Scientist: An exposed phenylalanine lies among the strands of the target, a nuclear transport factor 2 family protein from Burkholderiales, and a 63-residue minibinder is modelled across it.

The target sequence is: MTEKEAVALLQRFSEGWNRHDVDGLMACMSPDCTYHAAAGAEKEGQSFHGEAAVRDAFVSIFEKFPDAQWRNSVHVALGNRGFSEWLFTATDRSTNSAVAVHGVDVFVLKDGKIAVKDTFRKQVLRV

The starting binder is: MSYLEKIYKKLEKMVKKLKTLRELVRYFLENYGFGPKAPDLPREDIIEILKFVLELDYERQKQ

Co-folded model of the target and the binder:
């Protein structure tokens, strides 16, 4: 996969996130994909392995943040790696509080798809 | 030496110790980008440093 093709994949993935298109998101993920979420009990956040678990994790994000947007995204790829950098904006449904936070996804790419999505969000002194 | 040059130099040392892209990116973001004690870097600099991190990882994969 060329650098241009990889960036196009990351752009399509980002557009899927902004449309809340779970099927479009999973079409970009490899069959043996891994998602490392920004939040969770472990130091690296919670991890989800395989299409079913990753799909459920993505669905849960849209349920919690029904107006979520990843704004002004930048996509970069080199070899079989890449990243996206964005401003995440949303209303947390459980608290009715506004969220605006910078973040980065780091990707491992395989066979024209995303094998790993590893998410980092800006933090202060707590999660 | 500029703060960017200091960060680049540190990352060049860390790529020898942190064997995966994930470890290297986490190190950078926790200490310089998004961590609770990280300095407030401009978005443009975070992007450029992440490009540098990808380059470091790419070059070591070729070996």

How do they meet?

Colleague: That residue is the target's F83, and I47, L50, K51 and L54 of binder helix 3 gather around it. Helix 2 lies alongside, over the target's V106 and F120. All the structures and binding effects we discuss are computed, and none is measured in a laboratory.

Scientist: Each candidate builds on the best design so far. Binder L21, in helix 2, rests against the target's R81 and V106. What does L21A do?

Colleague: Predicted affinity is far lower, and the binder has no dependable placement on the target. Alanine probably removes too much of the packing that leucine supplies. The starting design stays.

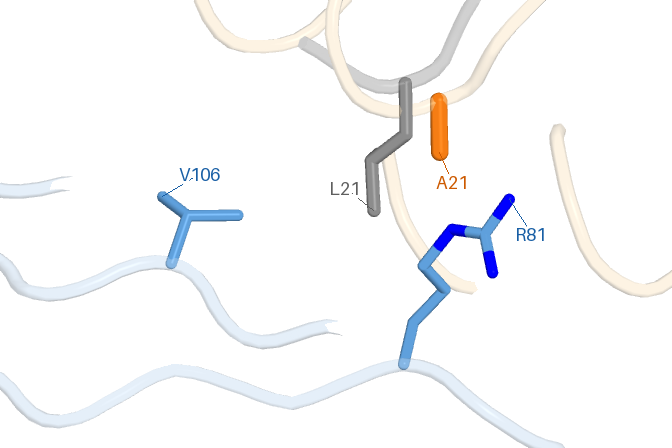
L21A is shown beside target R81 and V106, with the old side chain gray, the new one orange and target residues blue. In every panel, a dashed line is a polar contact in that particular model; a bond that most other predictions lack is treated as absent in the text.

Scientist: In helix 3, binder L50 touches the target's F83 and V104. How does L50Y fare?

Colleague: It underperforms badly in silico, giving no reliable complex, so leucine remains. A large ring with a polar hydroxyl may fit poorly against this nonpolar patch.

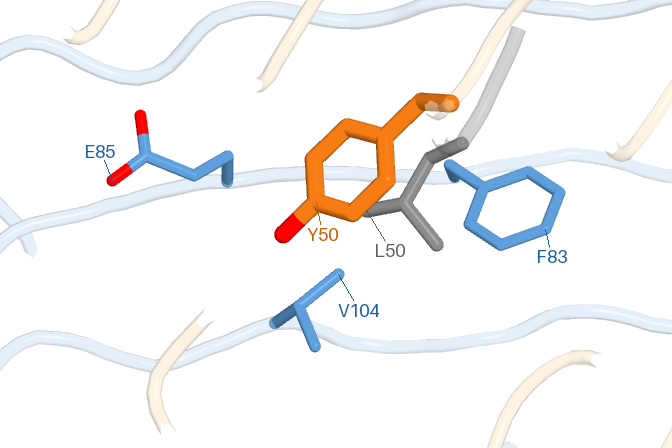
L50Y is shown with target F83, E85 and V104.

Scientist: Take P36F/L50S. The binder's loop residue P36 contacts target L125, while L50 covers that same patch.

Colleague: The pair is expected to hurt greatly and is dropped. No convincing bound arrangement emerges. Serine could leave the patch poorly covered, and losing proline could loosen the loop, but their effects cannot be separated.

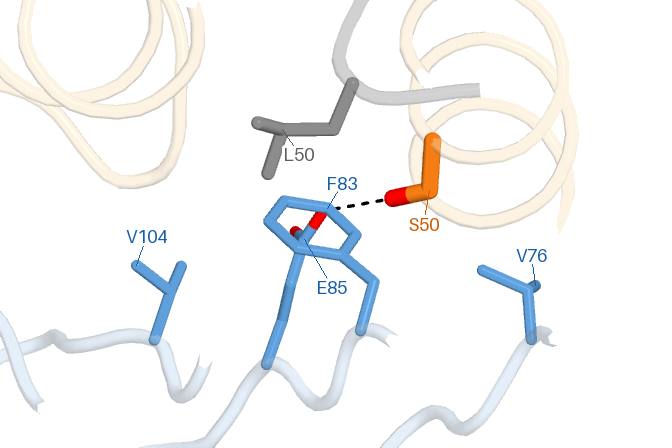
The L50S swap appears with target V76, F83, E85 and V104.

Scientist: Near the end of helix 3, binder Q61 only grazes the target's N80 and R81. What about Q61R?

Colleague: Predicted affinity is higher, and Q61R is carried forward. R61 hydrogen-bonds to N80 and lies against R81. These contacts apparently outweigh having positive charges close together, as well as the loss of binder D57's salt bridge to R81 and binder P36's contact with target L125.

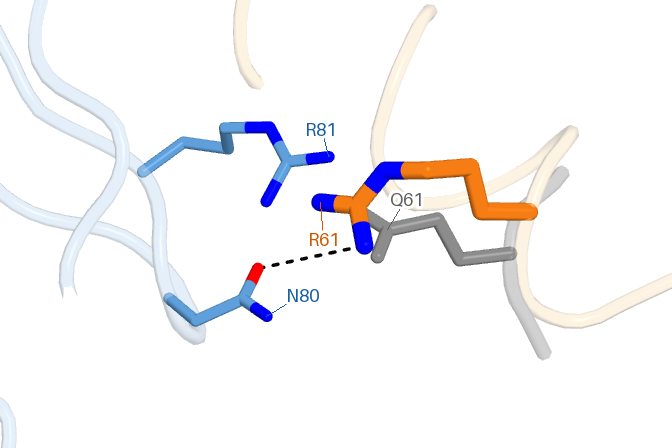
Q61R is shown next to target N80 and R81.

Scientist: Binder V25, in helix 2, meets target V106 and F120, and binder I47 meets target V74, F83 and E85. What happens with V25Y/I47Q?

Colleague: The modelled interface deteriorates sharply, so neither is kept. The binder shifts, with Y25 touching V106 but not F120. Q47 hydrogen-bonds to E85 but leaves F83. Crowding at 25, lost nonpolar packing at 47, or both could be responsible.

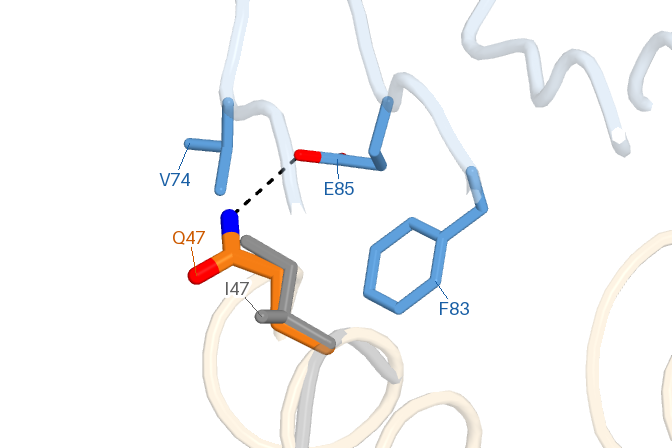
I47Q is drawn with target V74, F83 and E85.

Scientist: And L21S/E55R? Binder L21 sits against target R81 and V106, and E55, in helix 3, against target L78.

Colleague: Predicted affinity is much lower, with no trustworthy docking, and the pair is discarded. Serine may leave a gap at 21, as suspected for alanine, though the charge reversal at 55 could also contribute.

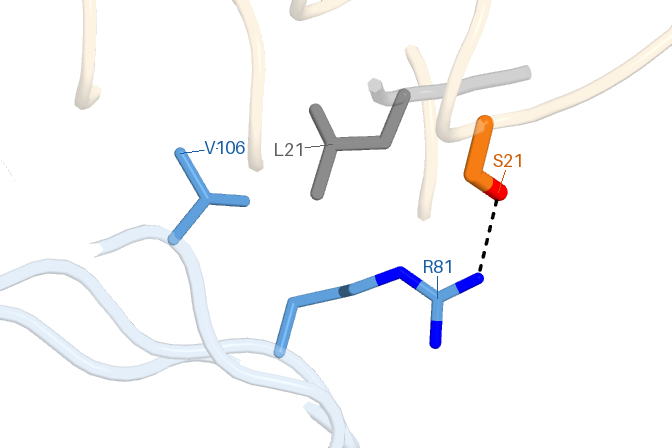
L21S is shown with target R81 and V106.

Scientist: In the binder's loop, D40 forms a salt bridge with target K122. Does D40E change things?

Colleague: It performs about the same in silico, so D40 stays. Glutamate preserves the bridge, suggesting that either length of acidic side chain can reach the lysine. Binder L29 also picks up target V104, without evident benefit.

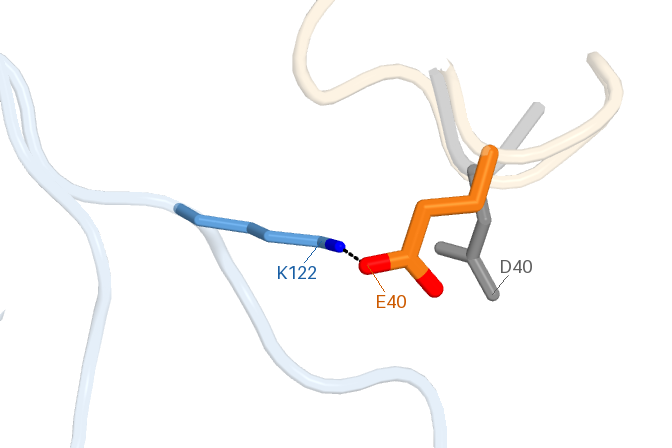
D40E appears beside target K122.

Scientist: What if binder L21, on the target's R81 and V106, undergoes the swap L21Y?

Colleague: The modelled interface improves, and L21Y joins Q61R in the best design so far. Tyrosine keeps leucine's partners, adds packing against target G82 and hydrogen-bonds to its backbone. Some contacts elsewhere go, including binder V25's with target F120. Given the alanine and serine candidates, this spot seems to reward a side chain that fills the space and can reach a backbone partner.

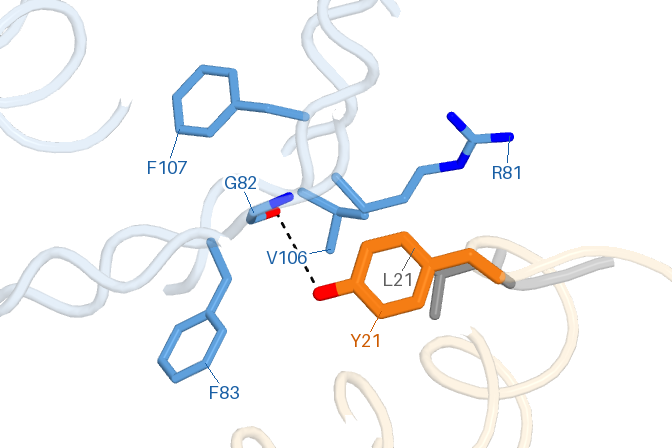
L21Y is shown among target R81, G82, F83, V106 and F107.

Scientist: Binder R61 now hydrogen-bonds to the backbone of target G79 and still lies against R81. What does the reversal R61Q give?

Colleague: Lower predicted affinity, so arginine is retained. Glutamine hardly reaches target N80 and R81, and binder Y21 loses its packing on G82. Binder D57 regains its salt bridge with R81, but arginine's reach seems to be worth more.

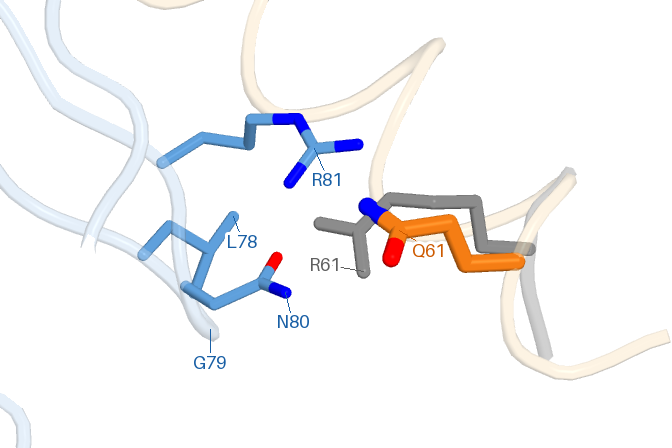
R61Q is drawn with target L78, G79, N80 and R81.

Scientist: Consider that same reversal within R26K/R61Q. Binder R26, in helix 2, hydrogen-bonds to the target's K43 backbone, touches E44 and F120, and forms a salt bridge with D118.

Colleague: This candidate underperforms in silico, and both arginines stay. K26 keeps F120 and pairs with E44, but gives up K43 and D118, while Q61 again makes little contact. Since R61Q alone is already expected to hurt, lysine's own effect is unclear.

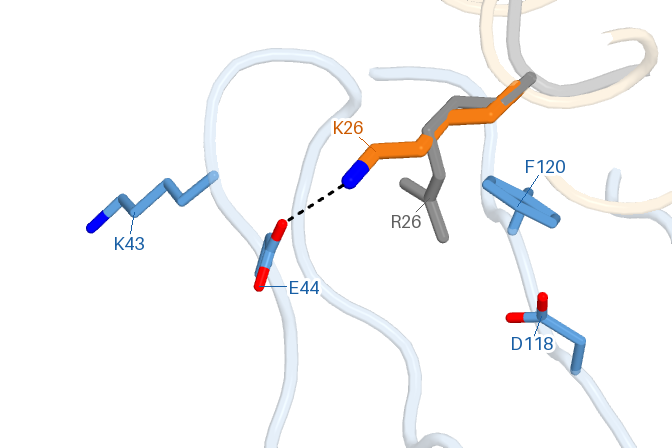
R26K is shown with target K43, E44, D118 and F120.

Scientist: At this stage binder V25 contacts target V106, and binder D40 only brushes target K122. How about V25A/D40N?

Colleague: Together they are expected to help, and both are carried forward. A25 still touches V106, N40 hydrogen-bonds to K122, and binder L54 gains contact with target G82. A smaller side chain may let the helices settle, or the loop's hydrogen bond may matter, but no candidate isolates either swap.

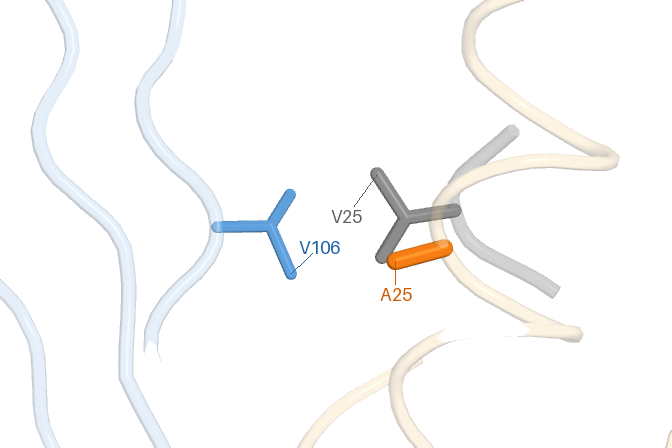
V25A appears next to target V106.

Scientist: Binder L54 now nestles among target V76, A77, R81, G82 and F83. What is the prediction for L54F?

Colleague: The modelled interface deteriorates markedly, and leucine stays. The ring trades A77 for target L78. Meanwhile, binder Y21 loses its packing on G82, N40 its hydrogen bond to K122, and Y58 its contact with G79. The extra bulk plausibly disturbs the fit well beyond its own position.

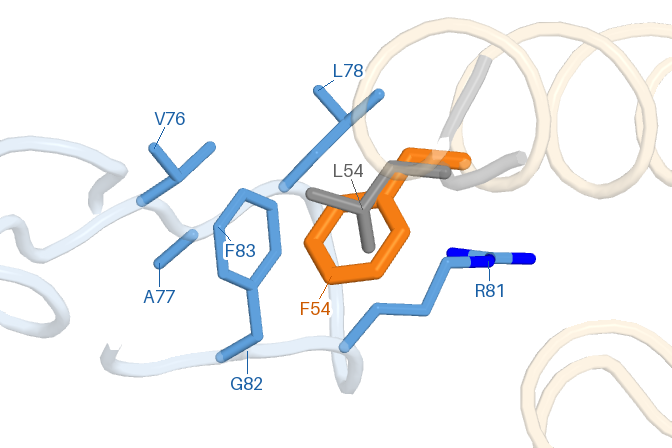
L54F is shown among target V76, A77, L78, R81, G82 and F83.

Scientist: L29F/L54M changes that same leucine along with binder L29, which lies in helix 2 against target V104 and F120. What follows?

Colleague: Far lower predicted affinity, and neither swap is adopted. The binder cannot be placed with confidence, so contacts offer no explanation. The ring at 29 might crowd the sheet, or flexible methionine might fill leucine's space poorly.

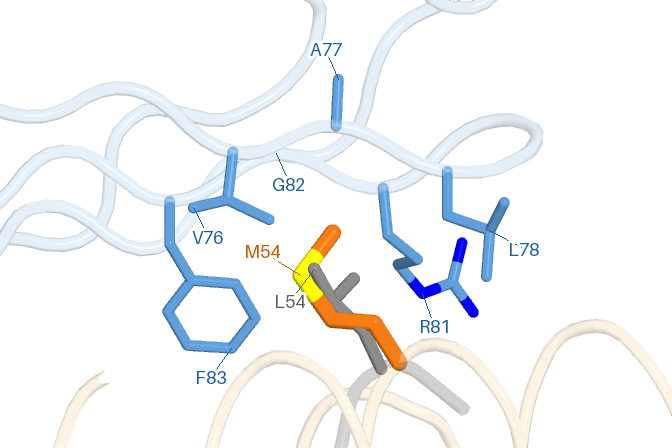
L54M is drawn with target V76, A77, L78, R81, G82 and F83.

Scientist: And L54W alone, where the binder's leucine sits by target V76 and F83?

Colleague: It underperforms severely in silico and yields no credible bound structure, so L54 remains. Tryptophan is probably too large. Taken together, the candidates at 54 suggest a space closely matched to leucine's shape.

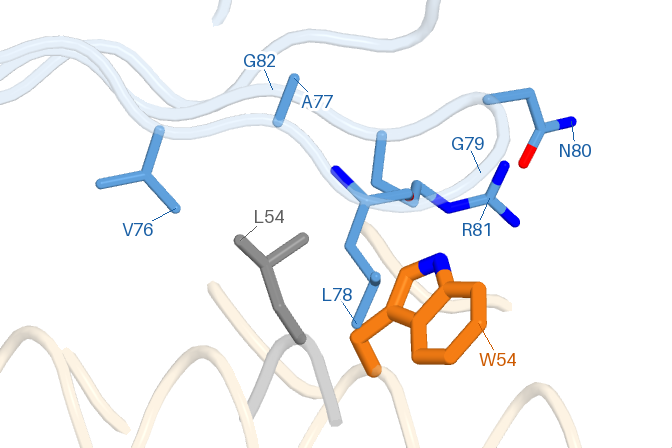
L54W is shown with target V76, A77, L78, G79, N80, R81 and G82.

Scientist: Binder F34, in helix 2, spreads over target G103, V104, F120, R121 and K122. What does F34M do?

Colleague: Predicted affinity is essentially unchanged, and F34 is kept. Methionine covers the same residues and also reaches target H102. A sizeable nonpolar side chain seems sufficient here, with or without a ring.

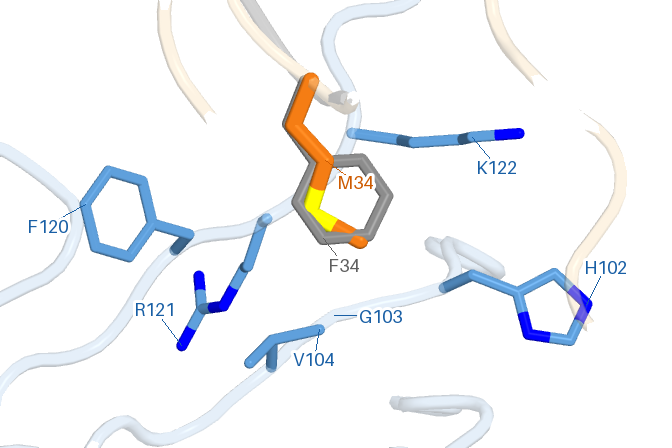
F34M appears with target H102, G103, V104, F120, R121 and K122.

Scientist: The binder's loop residue L41 makes only glancing contact with target K122. What about L41M?

Colleague: It is expected to make little difference and is not taken up. Methionine is just as marginal to the interface, which probably explains the result. Binder N40's hydrogen bond to K122 disappears at no clear cost, hinting that it is dispensable.

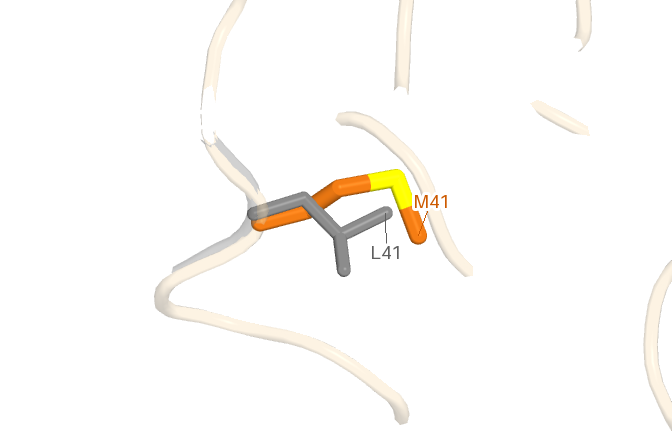
L41M is shown with no target residue near enough to be drawn.

Scientist: How does L50F compare, replacing the binder leucine on target F83 and V104?

Colleague: Predicted affinity is lower, so L50 stays. The ring keeps F83 but contacts target V106 instead of V104. Packing is also lost between binder K51 and F83, binder F34 and F120, and binder Y21 and G82. As with tyrosine, a ring here seems to fit poorly among its neighbors.

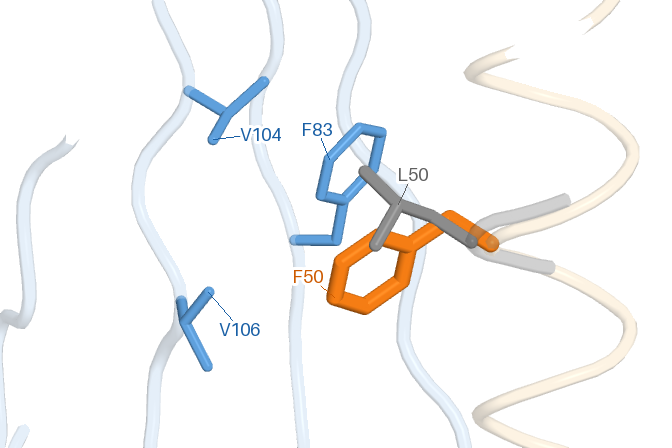
L50F is drawn with target F83, V104 and V106.

Scientist: Binder R22, in helix 2, forms salt bridges with target E44 and D118 and touches V116. What happens with R22S?

Colleague: The candidate comes out about level in silico, and R22 stays. Serine loses those contacts and merely skims target V108. The contacts alone don't explain this, although surface salt bridges often contribute little because water also satisfies their charges.

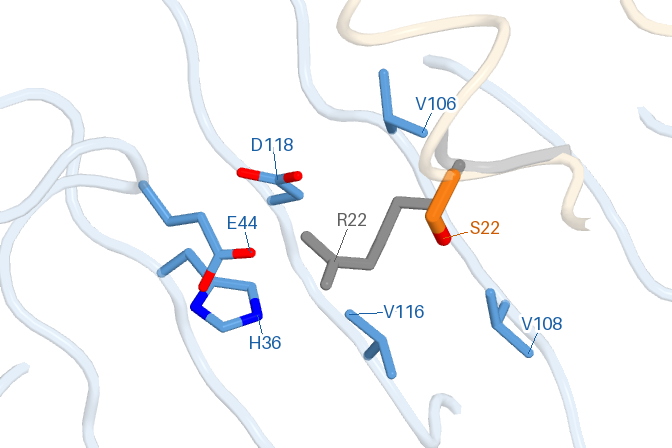
R22S is shown with target H36, E44, V106, V108, V116 and D118.

Scientist: Which design is best overall?

Colleague: The one carrying L21Y/V25A/D40N/Q61R. It far outperforms the starting binder in silico, and its interface is predicted with confidence.

Its sequence is: MSYLEKIYKKLEKMVKKLKTYRELARYFLENYGFGPKAPNLPREDIIEILKFVLELDYERRKQ

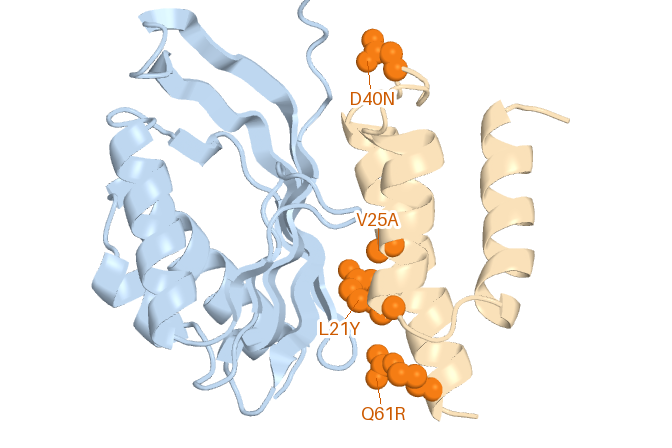
The whole final complex shows the target in pale blue and the binder in pale orange, with side chains that differ from the start as orange spheres.

Scientist: So what does this target want from a binder?

Colleague: The predictions favor closely fitted nonpolar side chains over its strands. Binder I47, L50 and L54 surround target F83, with leucine preferred to every alternative tried at 50 and 54. Binder L29 and F34 cover target V104 and F120, and methionine serves about equally at 34.

Around that core, they favor tyrosine at binder position 21 and arginine at 61, which combine packing with hydrogen bonds to the target backbone at G82 and G79, respectively. Alanine at 25 and asparagine at 40 are favored as a pair. Binder R26 and R43 complement the target's acidic D118 and E85, though their individual value is untested, while positions 22 and 41 tolerate the swaps tried.

For higher predicted affinity, avoid shrinking position 21 or putting aromatic rings at 50 and 54. On the weaker evidence of paired swaps, also be wary of extra bulk at 25 and 29, and of polar side chains at 47 and 50, where the binder covers the target's F83.